This site asks a binder to cover aromatic and aliphatic side chains while accommodating the charged and polar groups scattered among them. The target is an Activator of Hsp90 ATPase homologue 1/2-like C-terminal domain-containing protein from the Terrabacteria group, possibly just one domain of it.

Target sequence: MVVNVCPAAVSFAPPEKIWSVLTTAERIGEWQDARFISAEPPGAMKAGQVIKLAARGFGREWPVRIDVLDVDPQRRWVDMVVHLPFGVDNHEHVTLTQTKDGGTLVRRN

Starting minibinder, 87 residues: MTEEDLAQFPTPEDRAFAVAVINQNLQLGKPGGPFAPRKEDLSAEERARLEELRDRARYIIRNADRYSPMKVQGAREFLARVNALLN

The predicted pose of the binder on its target:
């Protein structure tokens, strides 16, 4: 049985800084445990962007593709589909909200 | 993916475990990074699910003679990753 867990994370950095990291496709290796390969189109995440990564596992790299479905900079939401090995797709909804001390709560669905 | 990758994970159960490991590494994020979860931020449900995955990895390691060396090593790496979060 496959169990999928998407725990929340809390950062002391303000949401605008976290948003910049999240939505700059070439920086994905700073927060994903994967090597960035390409983004088409390059640059900031937007609906229709395709990002290719090499994820690690079992002593090797595995191809992973992300299709960006929607980006809402005002609400700080990103929707994407993560295409994993063996034909498995995972839909992710990432949200950023500000904590009381000015940091950021990151939720990944 | 190559035909060799598929041959190394020949059953649906092998493939499901491989995908679970790869996906969970992505979901937990880069260790020490700005999106890495902390133990205190886990819900009871999230903790229970991670403990279930930990138990699966422990089973594979305890029964290492029944699994390929690659699958055992993957289980060991995954177990270390999950223990770093849960402990």
């Amino acid at each position: 049985m496959v169990v999928n867990v998407c725990p929340a994370a809390v950062s002391f950095a303000p949401p605008e800084k976290i948003w910049s990291v999240l939505t700059t496709a070439e920086r994905i290796g700073e927060w994903q445990d994967a090597r960035f390969i390409s983004a088409e189109p390059p640059g900031a995440m937007k609906a229709g962007q395709v990002i290719k990564l090499a994820a690690r596992g079992f002593g090797r790299e595995w191809p992973v593709r992300i299709d960006v479905l929607d980006v809402d900079p005002q609400r700080r939401w990103v929707d994407m589909v993560v295409h994993l090995p063996f034909g498995v797709d995972n839909h992710e909804h990432v949200t950023l909200t500000q904590t009381k001390d000015g940091g950021t709560l990151v939720r990944r669905n | 993916m190559t035909e060799e990758d598929l041959a190394q994970f020949p059953t649906p159960e092998d493939r499901a475990f491989a995908v679970a490991v790869i996906n969970q590494n992505l979901q937990l994020g880069k260790p020490g990074g700005p999106f890495a979860p902390r133990k205190e931020d886990l819900s009871a449900e999230e903790r229970a699910r991670l403990e279930e995955l930990r138990d699966r990895a422990r089973y594979i390691i305890r029964n290492a003679d029944r699994y390929s060396p690659m699958k055992v090593q993957g289980a060991r790496e995954f177990l270390a990753r999950v223990n770093a979060l849960l402990n």

All structures and binding changes here come from computer prediction, not measurement. Each design makes swaps in the parent, the best binder so far, which is replaced only when a design outperforms it.

## Design 1

What happens with Gln8→Lys in helix 1 and Glu46→Lys in helix 3?

Prediction: A large predicted loss. In the parent, Gln8 hydrogen-bonds to target Arg60, and Glu46 rests against target Val5 and Pro7. A lysine near Arg60 might be repelled, but the variant cannot be placed reliably on the target, so the cause is uncertain.

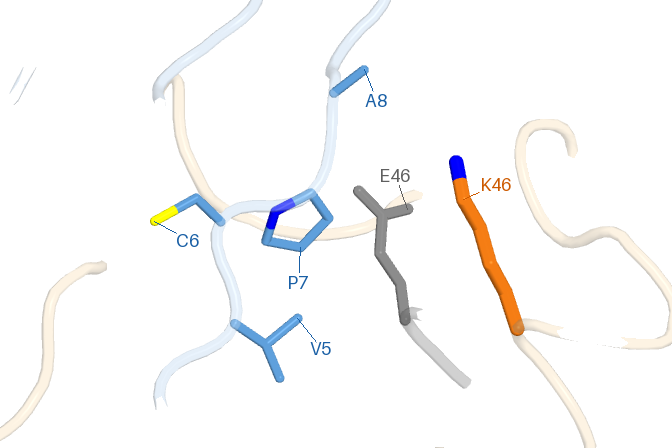
Glu46→Lys, overlaid on the parent's pose, with the old side chain gray, the new one orange, and target Val5, Cys6, Pro7 and Ala8 blue. In every panel, a dashed line is a polar contact in that particular model; the text goes by what most predictions agree on, which may be fewer bonds.

## Design 2

How do two loop swaps, Met1→Phe and Phe35→Pro, fare?

Prediction: Predicted binding is weaker. Binder Phe35 nestles among target Ile18, Leu22, Trp31 and Val106, whereas proline reaches only Ala9. Binder position 1 keeps target Phe86 but loses Trp62 and Pro85. Both swaps give up hydrophobic contact, so either could be responsible.

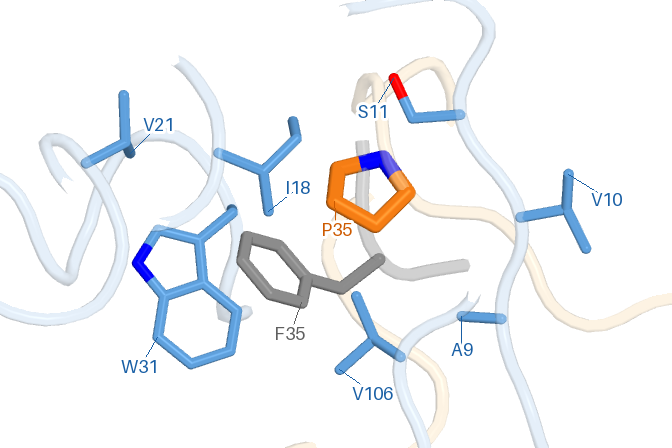
Phe35→Pro with target Ala9, Ile18, Trp31 and Val106.

## Design 3

What does Glu52→Met do in helix 3?

Prediction: Modelled affinity stays level. Neither side chain holds a contact with the target, so the new hydrophobic group presumably has no target surface to bury.

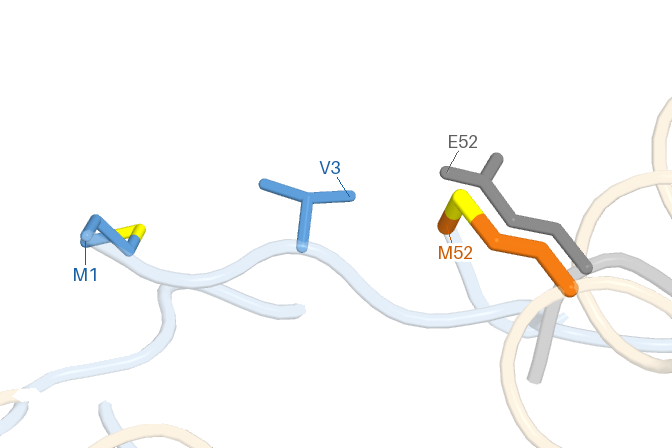
Glu52→Met with target Met1 and Val3.

## Design 4

What follows from reversing a charge in helix 4 with Arg81→Glu?

Prediction: Computed binding is about the same. A salt bridge to target Asp33 gives way to two neighbouring negative charges. New hydrogen bonds from binder Asn25 and Leu26 may compensate, or water may screen the charges enough that neither pairing matters much.

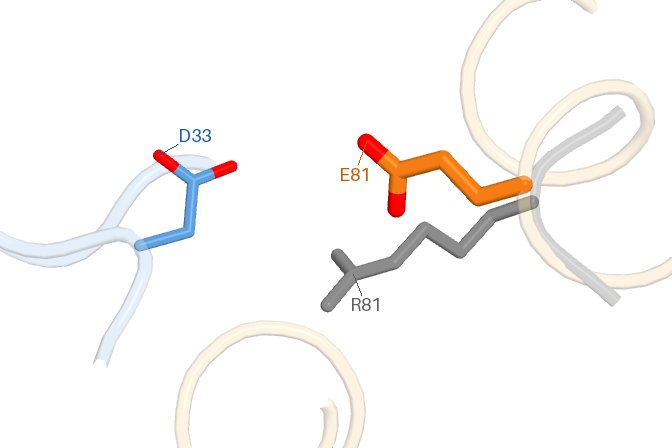
Arg81→Glu with target Asp33.

## Design 5

What if helix 4 takes Glu77→Leu and Arg81→Asn?

Prediction: The design matches the parent in silico. Leu77 loses a glancing contact with target Phe58 and Gly59, and Asn81 drops the salt bridge to target Asp33. That bridge again looks dispensable.

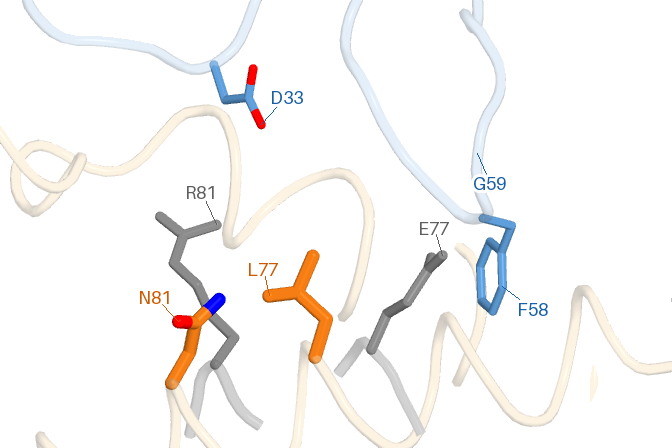
Glu77→Leu and Arg81→Asn with target Asp33, Phe58 and Gly59.

## Design 6

How does helix 2 respond to Leu26→Tyr?

Prediction: Little change in affinity is expected. Leucine lies against target Gln32, Ala55 and Val64, and its backbone hydrogen-bonds to Arg108. Tyrosine keeps only Gln32 but reaches target Leu53, which suggests a roughly even trade for the larger ring.

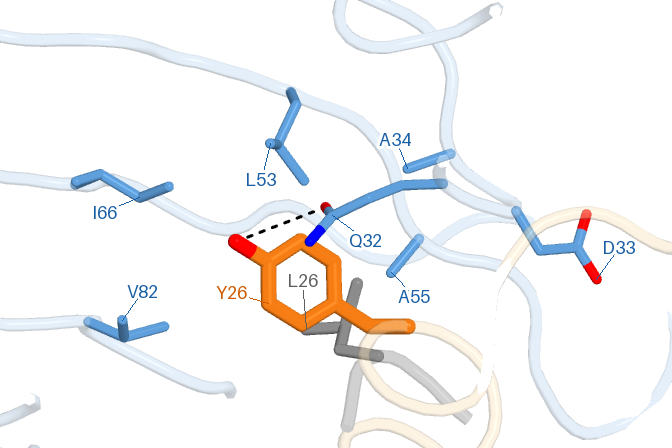
Leu26→Tyr with target Gln32, Leu53 and Ala55.

## Design 7

What does the loop swap Phe35→Met do?

Prediction: Predicted binding holds steady. Methionine retains target Ile18, Leu22 and Trp31, though not Val106. A flexible, sizeable hydrophobic side chain can apparently stand in for the aromatic ring here.

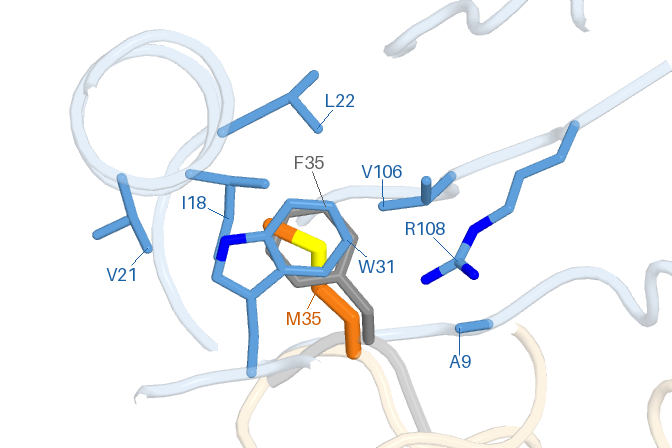
Phe35→Met with target Ile18, Leu22, Trp31 and Val106.

## Design 8

What comes of pairing Phe9→Lys with Ala36→Ile, both in loops?

Prediction: The pair is predicted to impair binding. Binder Phe9 sits among target Phe58, Trp62 and Phe86; lysine engages none of them, and binder Met1 loses its contacts too. Where Ala36 only grazes target Ala9, Ile36 gains a backbone hydrogen bond with Val10 and touches Phe12. Abandoning the aromatic cluster probably outweighs that, though neither swap is tested alone.

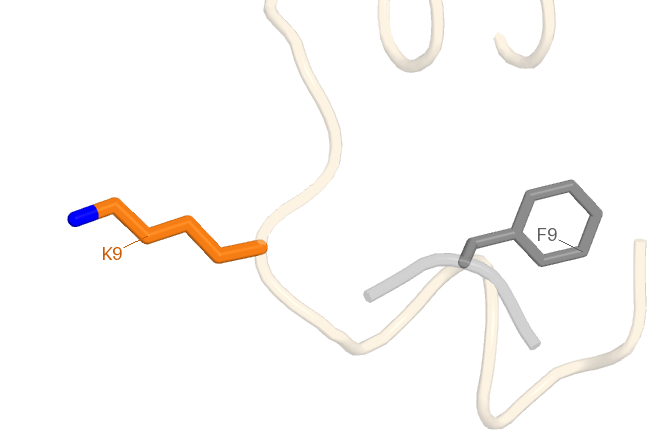
Phe9→Lys, with the parent overlaid on the new pose and no target residue near enough to draw.

## Design 9

What is the effect of Lys30→Leu, in the loop after helix 2?

Prediction: Computed affinity is essentially unchanged. Leucine gives up lysine's hydrogen bond to target Gly29 and its contact with Glu30, but picks up Gln32 and Asp33. The backbone hydrogen bond with target Trp31 survives, which may explain why the side chain can vary.

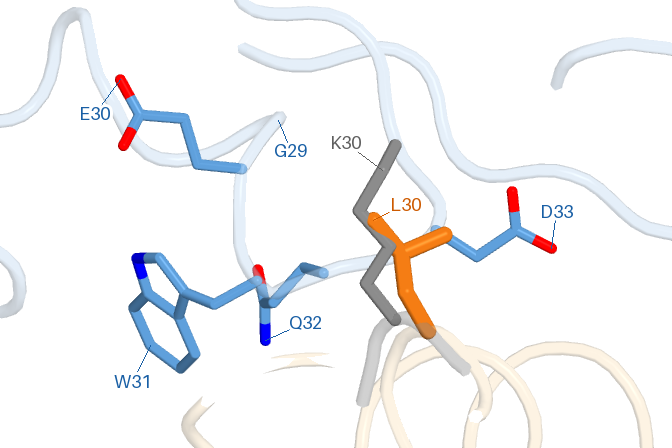
Lys30→Leu with target Gly29 through Asp33.

## Design 10

Does adding a side chain to helix 4 with Gly74→Asn matter?

Prediction: It makes little difference in silico. Glycine just brushes target Phe58, while asparagine packs against it and hydrogen-bonds to its backbone. Binder Phe17 meanwhile loses that same residue, so the changes may cancel.

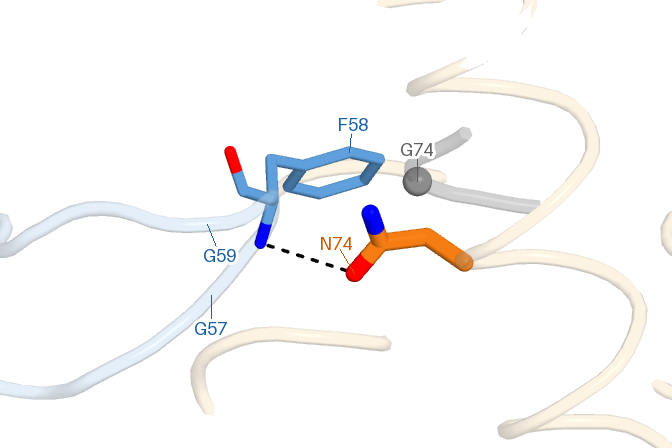
Gly74→Asn with target Gly57, Phe58 and Gly59.

## Design 11

What does a smaller side chain, Asn23→Ser, do in helix 2?

Prediction: This swap is expected to enhance affinity. Asparagine touches target Leu84 and hydrogen-bonds to Asn90. Serine leaves Leu84 but bonds to both target Asn4 and Asn90. A hydroxyl can donate and accept hydrogen bonds, and its small size may suit the space between these amides. This design becomes the parent.

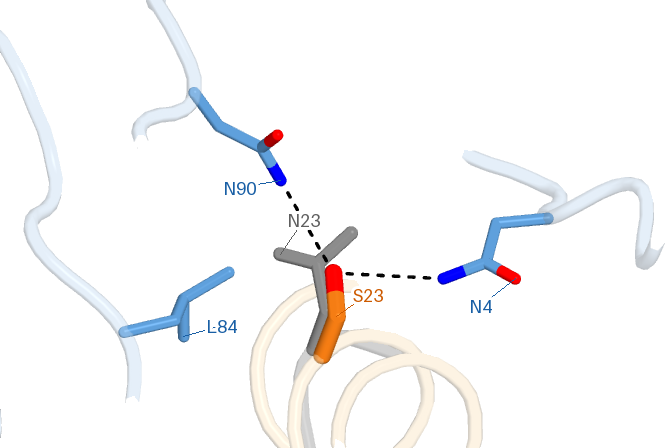
Asn23→Ser with target Asn4, Leu84 and Asn90.

## Design 12

How do Gln24→Glu in helix 2 and Lys71→Met in helix 4 fare together?

Prediction: Predicted binding is stronger. Glu24 loses glutamine's packing and hydrogen bond with target Val5, while Met71 skims target Phe58, which lysine does not engage. Binder Ile22, Gln27 and Met70 gain contacts with target Phe58, Pro7 and Arg60, respectively, although Ser23 loses its bond to target Asn4. Better packing elsewhere may explain the result, but neither swap can be credited alone. Both pass into the new parent.

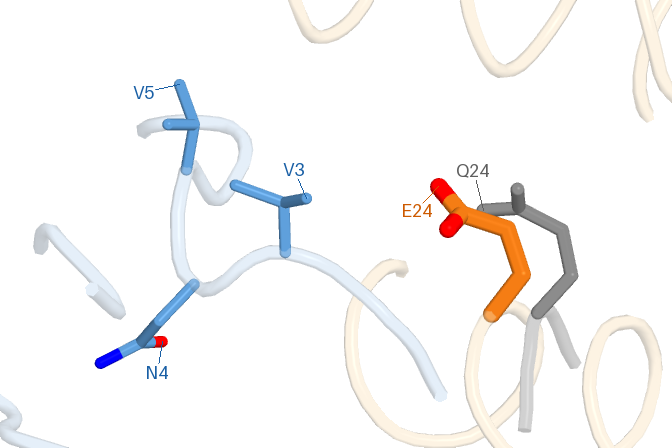
Gln24→Glu with target Val3, Asn4 and Val5.

## Design 13

What happens when Gln8→Asn shortens a side chain in helix 1?

Prediction: The design outperforms the parent in silico and replaces it. In this parent Gln8 has no lasting target contact, and neither does Asn8. Nearby, binder Asp5 gains contact with target Phe86, while binder Met1 and Leu6 lose some packing. These shifts do not clearly explain the gain.

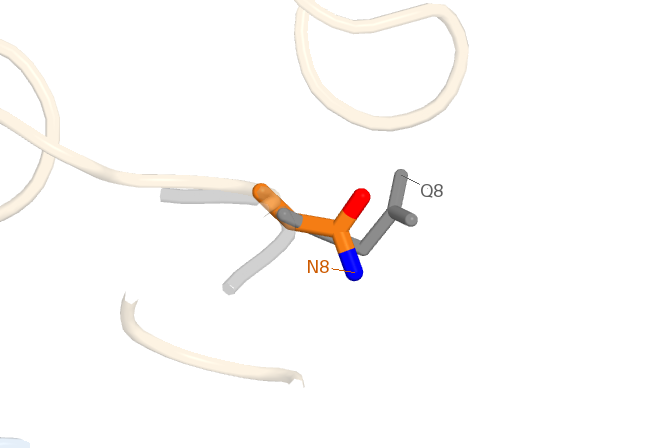
Gln8→Asn, with no target residue near enough to draw.

## Design 14

What does Glu46→Met do in helix 3?

Prediction: Modelled binding is comparable to the parent's. Glutamate lies along target Val5, Cys6 and Pro7, whereas methionine touches only Pro7. Neither the negative charge nor the wider contact appears essential.

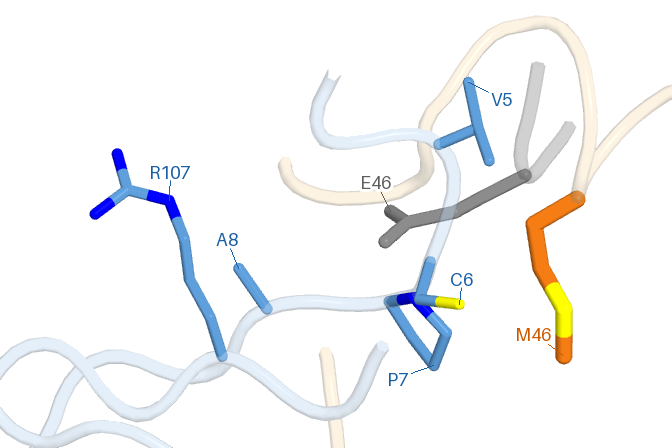
Glu46→Met with target Val5, Cys6 and Pro7.

## Design 15

What about the loop swap Ala36→Leu with Glu77→Asp in helix 4?

Prediction: No real change in affinity is expected. Leu36 exchanges a faint contact with target Ala9 for a backbone hydrogen bond with Val10, and the shorter Asp77 no longer brushes target Phe58 and Gly59. The new bond may add little, since backbone groups must shed water to pair.

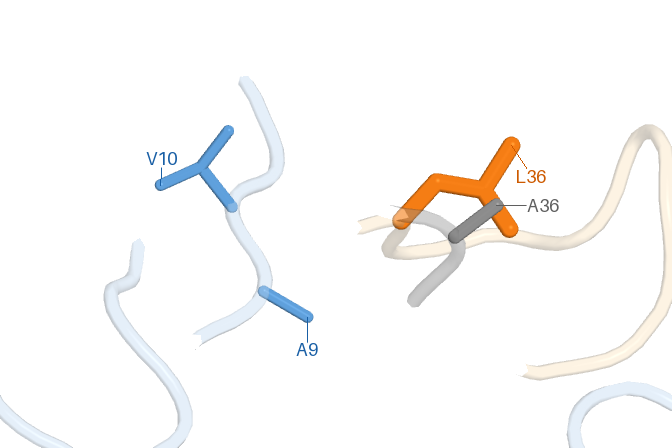
Ala36→Leu with target Ala9 and Val10.

## Design 16

What if one loop carries both Lys30→Leu and Phe35→Glu?

Prediction: The combination is expected to reduce affinity. Glu35 abandons phenylalanine's contacts with target Ile18 and Trp31, and the pose shifts. Leu30 leaves target Gly29 and Trp31 for a patch including Ala9, Ile18 and Val106. Since Lys30→Leu alone is neutral in an earlier parent, suspicion falls on glutamate, whose charge is costly to bury among hydrophobic residues.

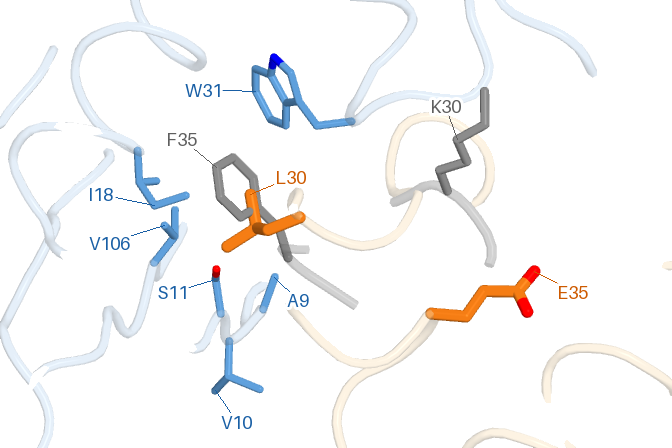
Lys30→Leu and Phe35→Glu, with the parent overlaid on the new pose, beside target Ala9, Ile18, Trp31 and Val106.

## Design 17

Does moving a branch point with Ile22→Leu matter in helix 2?

Prediction: The two designs tie in silico. Both isomers contact target Phe58, Trp62 and Pro85, so this patch seems to accept either shape of the same hydrophobic bulk.

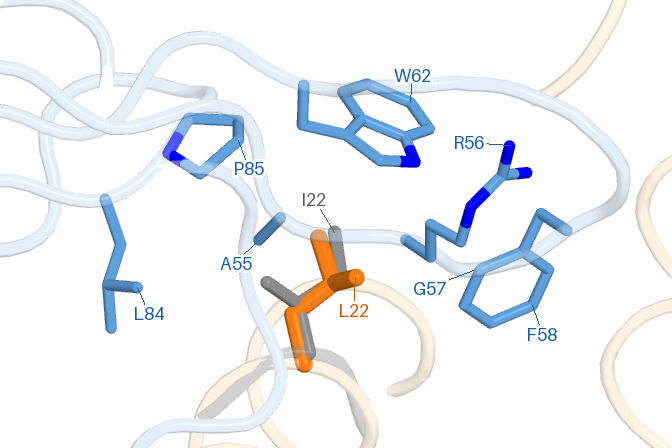
Ile22→Leu with target Phe58, Trp62 and Pro85.

## Design 18

How does Met70→Leu fare in helix 4?

Prediction: Predicted affinity is much the same. The shorter leucine keeps target Phe58 but loses Arg60, suggesting that methionine's extra reach adds little.

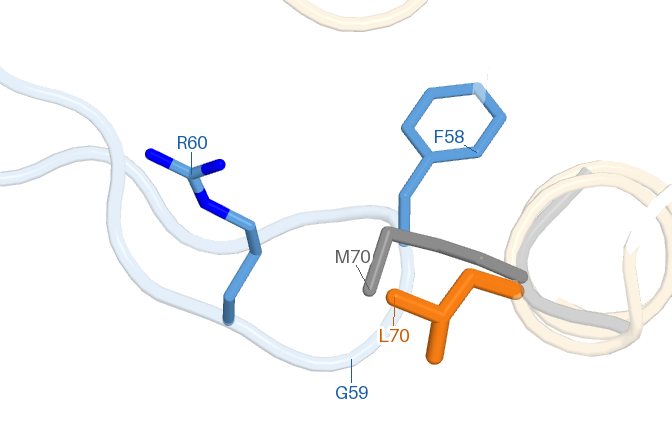
Met70→Leu with target Phe58, Gly59 and Arg60.

## What this target wants

The best binder is Design 13, which carries Gln8→Asn, Asn23→Ser, Gln24→Glu and Lys71→Met. Its predicted binding is far stronger than the starting design's, and its interface is modelled with confidence.

Final sequence: MTEEDLANFPTPEDRAFAVAVISENLQLGKPGGPFAPRKEDLSAEERARLEELRDRARYIIRNADRYSPMMVQGAREFLARVNALLN

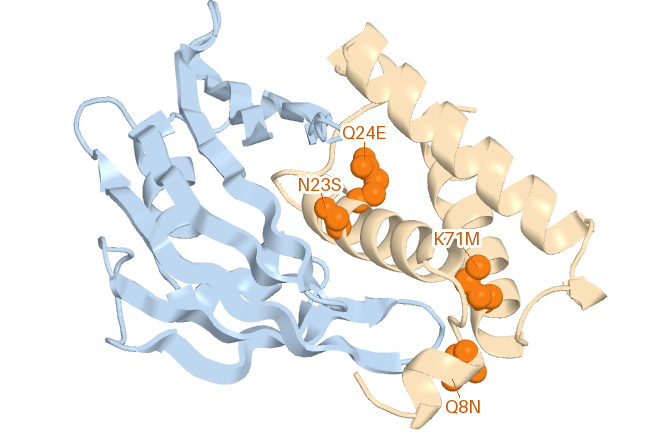
The whole final complex, target pale blue and binder pale orange, with side chains that differ from the start as orange spheres.

The predictions favor hydrophobic cover on two target patches. Around target Phe58, Trp62 and Phe86, it comes from the binder's aromatic Phe9 and the nonpolar face of helix 2 (Phe17, Ala18, Val19, Val21 and Ile22), helped by Met70. Leucine serves equally at 22 or 70. At target Ile18 and Trp31, binder position 35 fares best as phenylalanine or methionine.

Polar contacts complete the modelled interface. Binder Asp5 pairs with target Arg60, the binder backbone at 26 and 27 bonds to target Arg108, and that at 30 bonds to target Trp31. A small hydroxyl is favored at binder position 23, facing target Asn90. Asn8 and the Glu24 and Met71 pair are also favored in the binder, for less clear reasons.

The predictions argue against lysine at binder position 9, proline or glutamate at 35, and lysines at 8 and 46 together, although each warning comes from a double swap. They show little reward for preserving the salt bridge to target Asp33, or for adding hydrogen bonds at binder positions 36 and 74.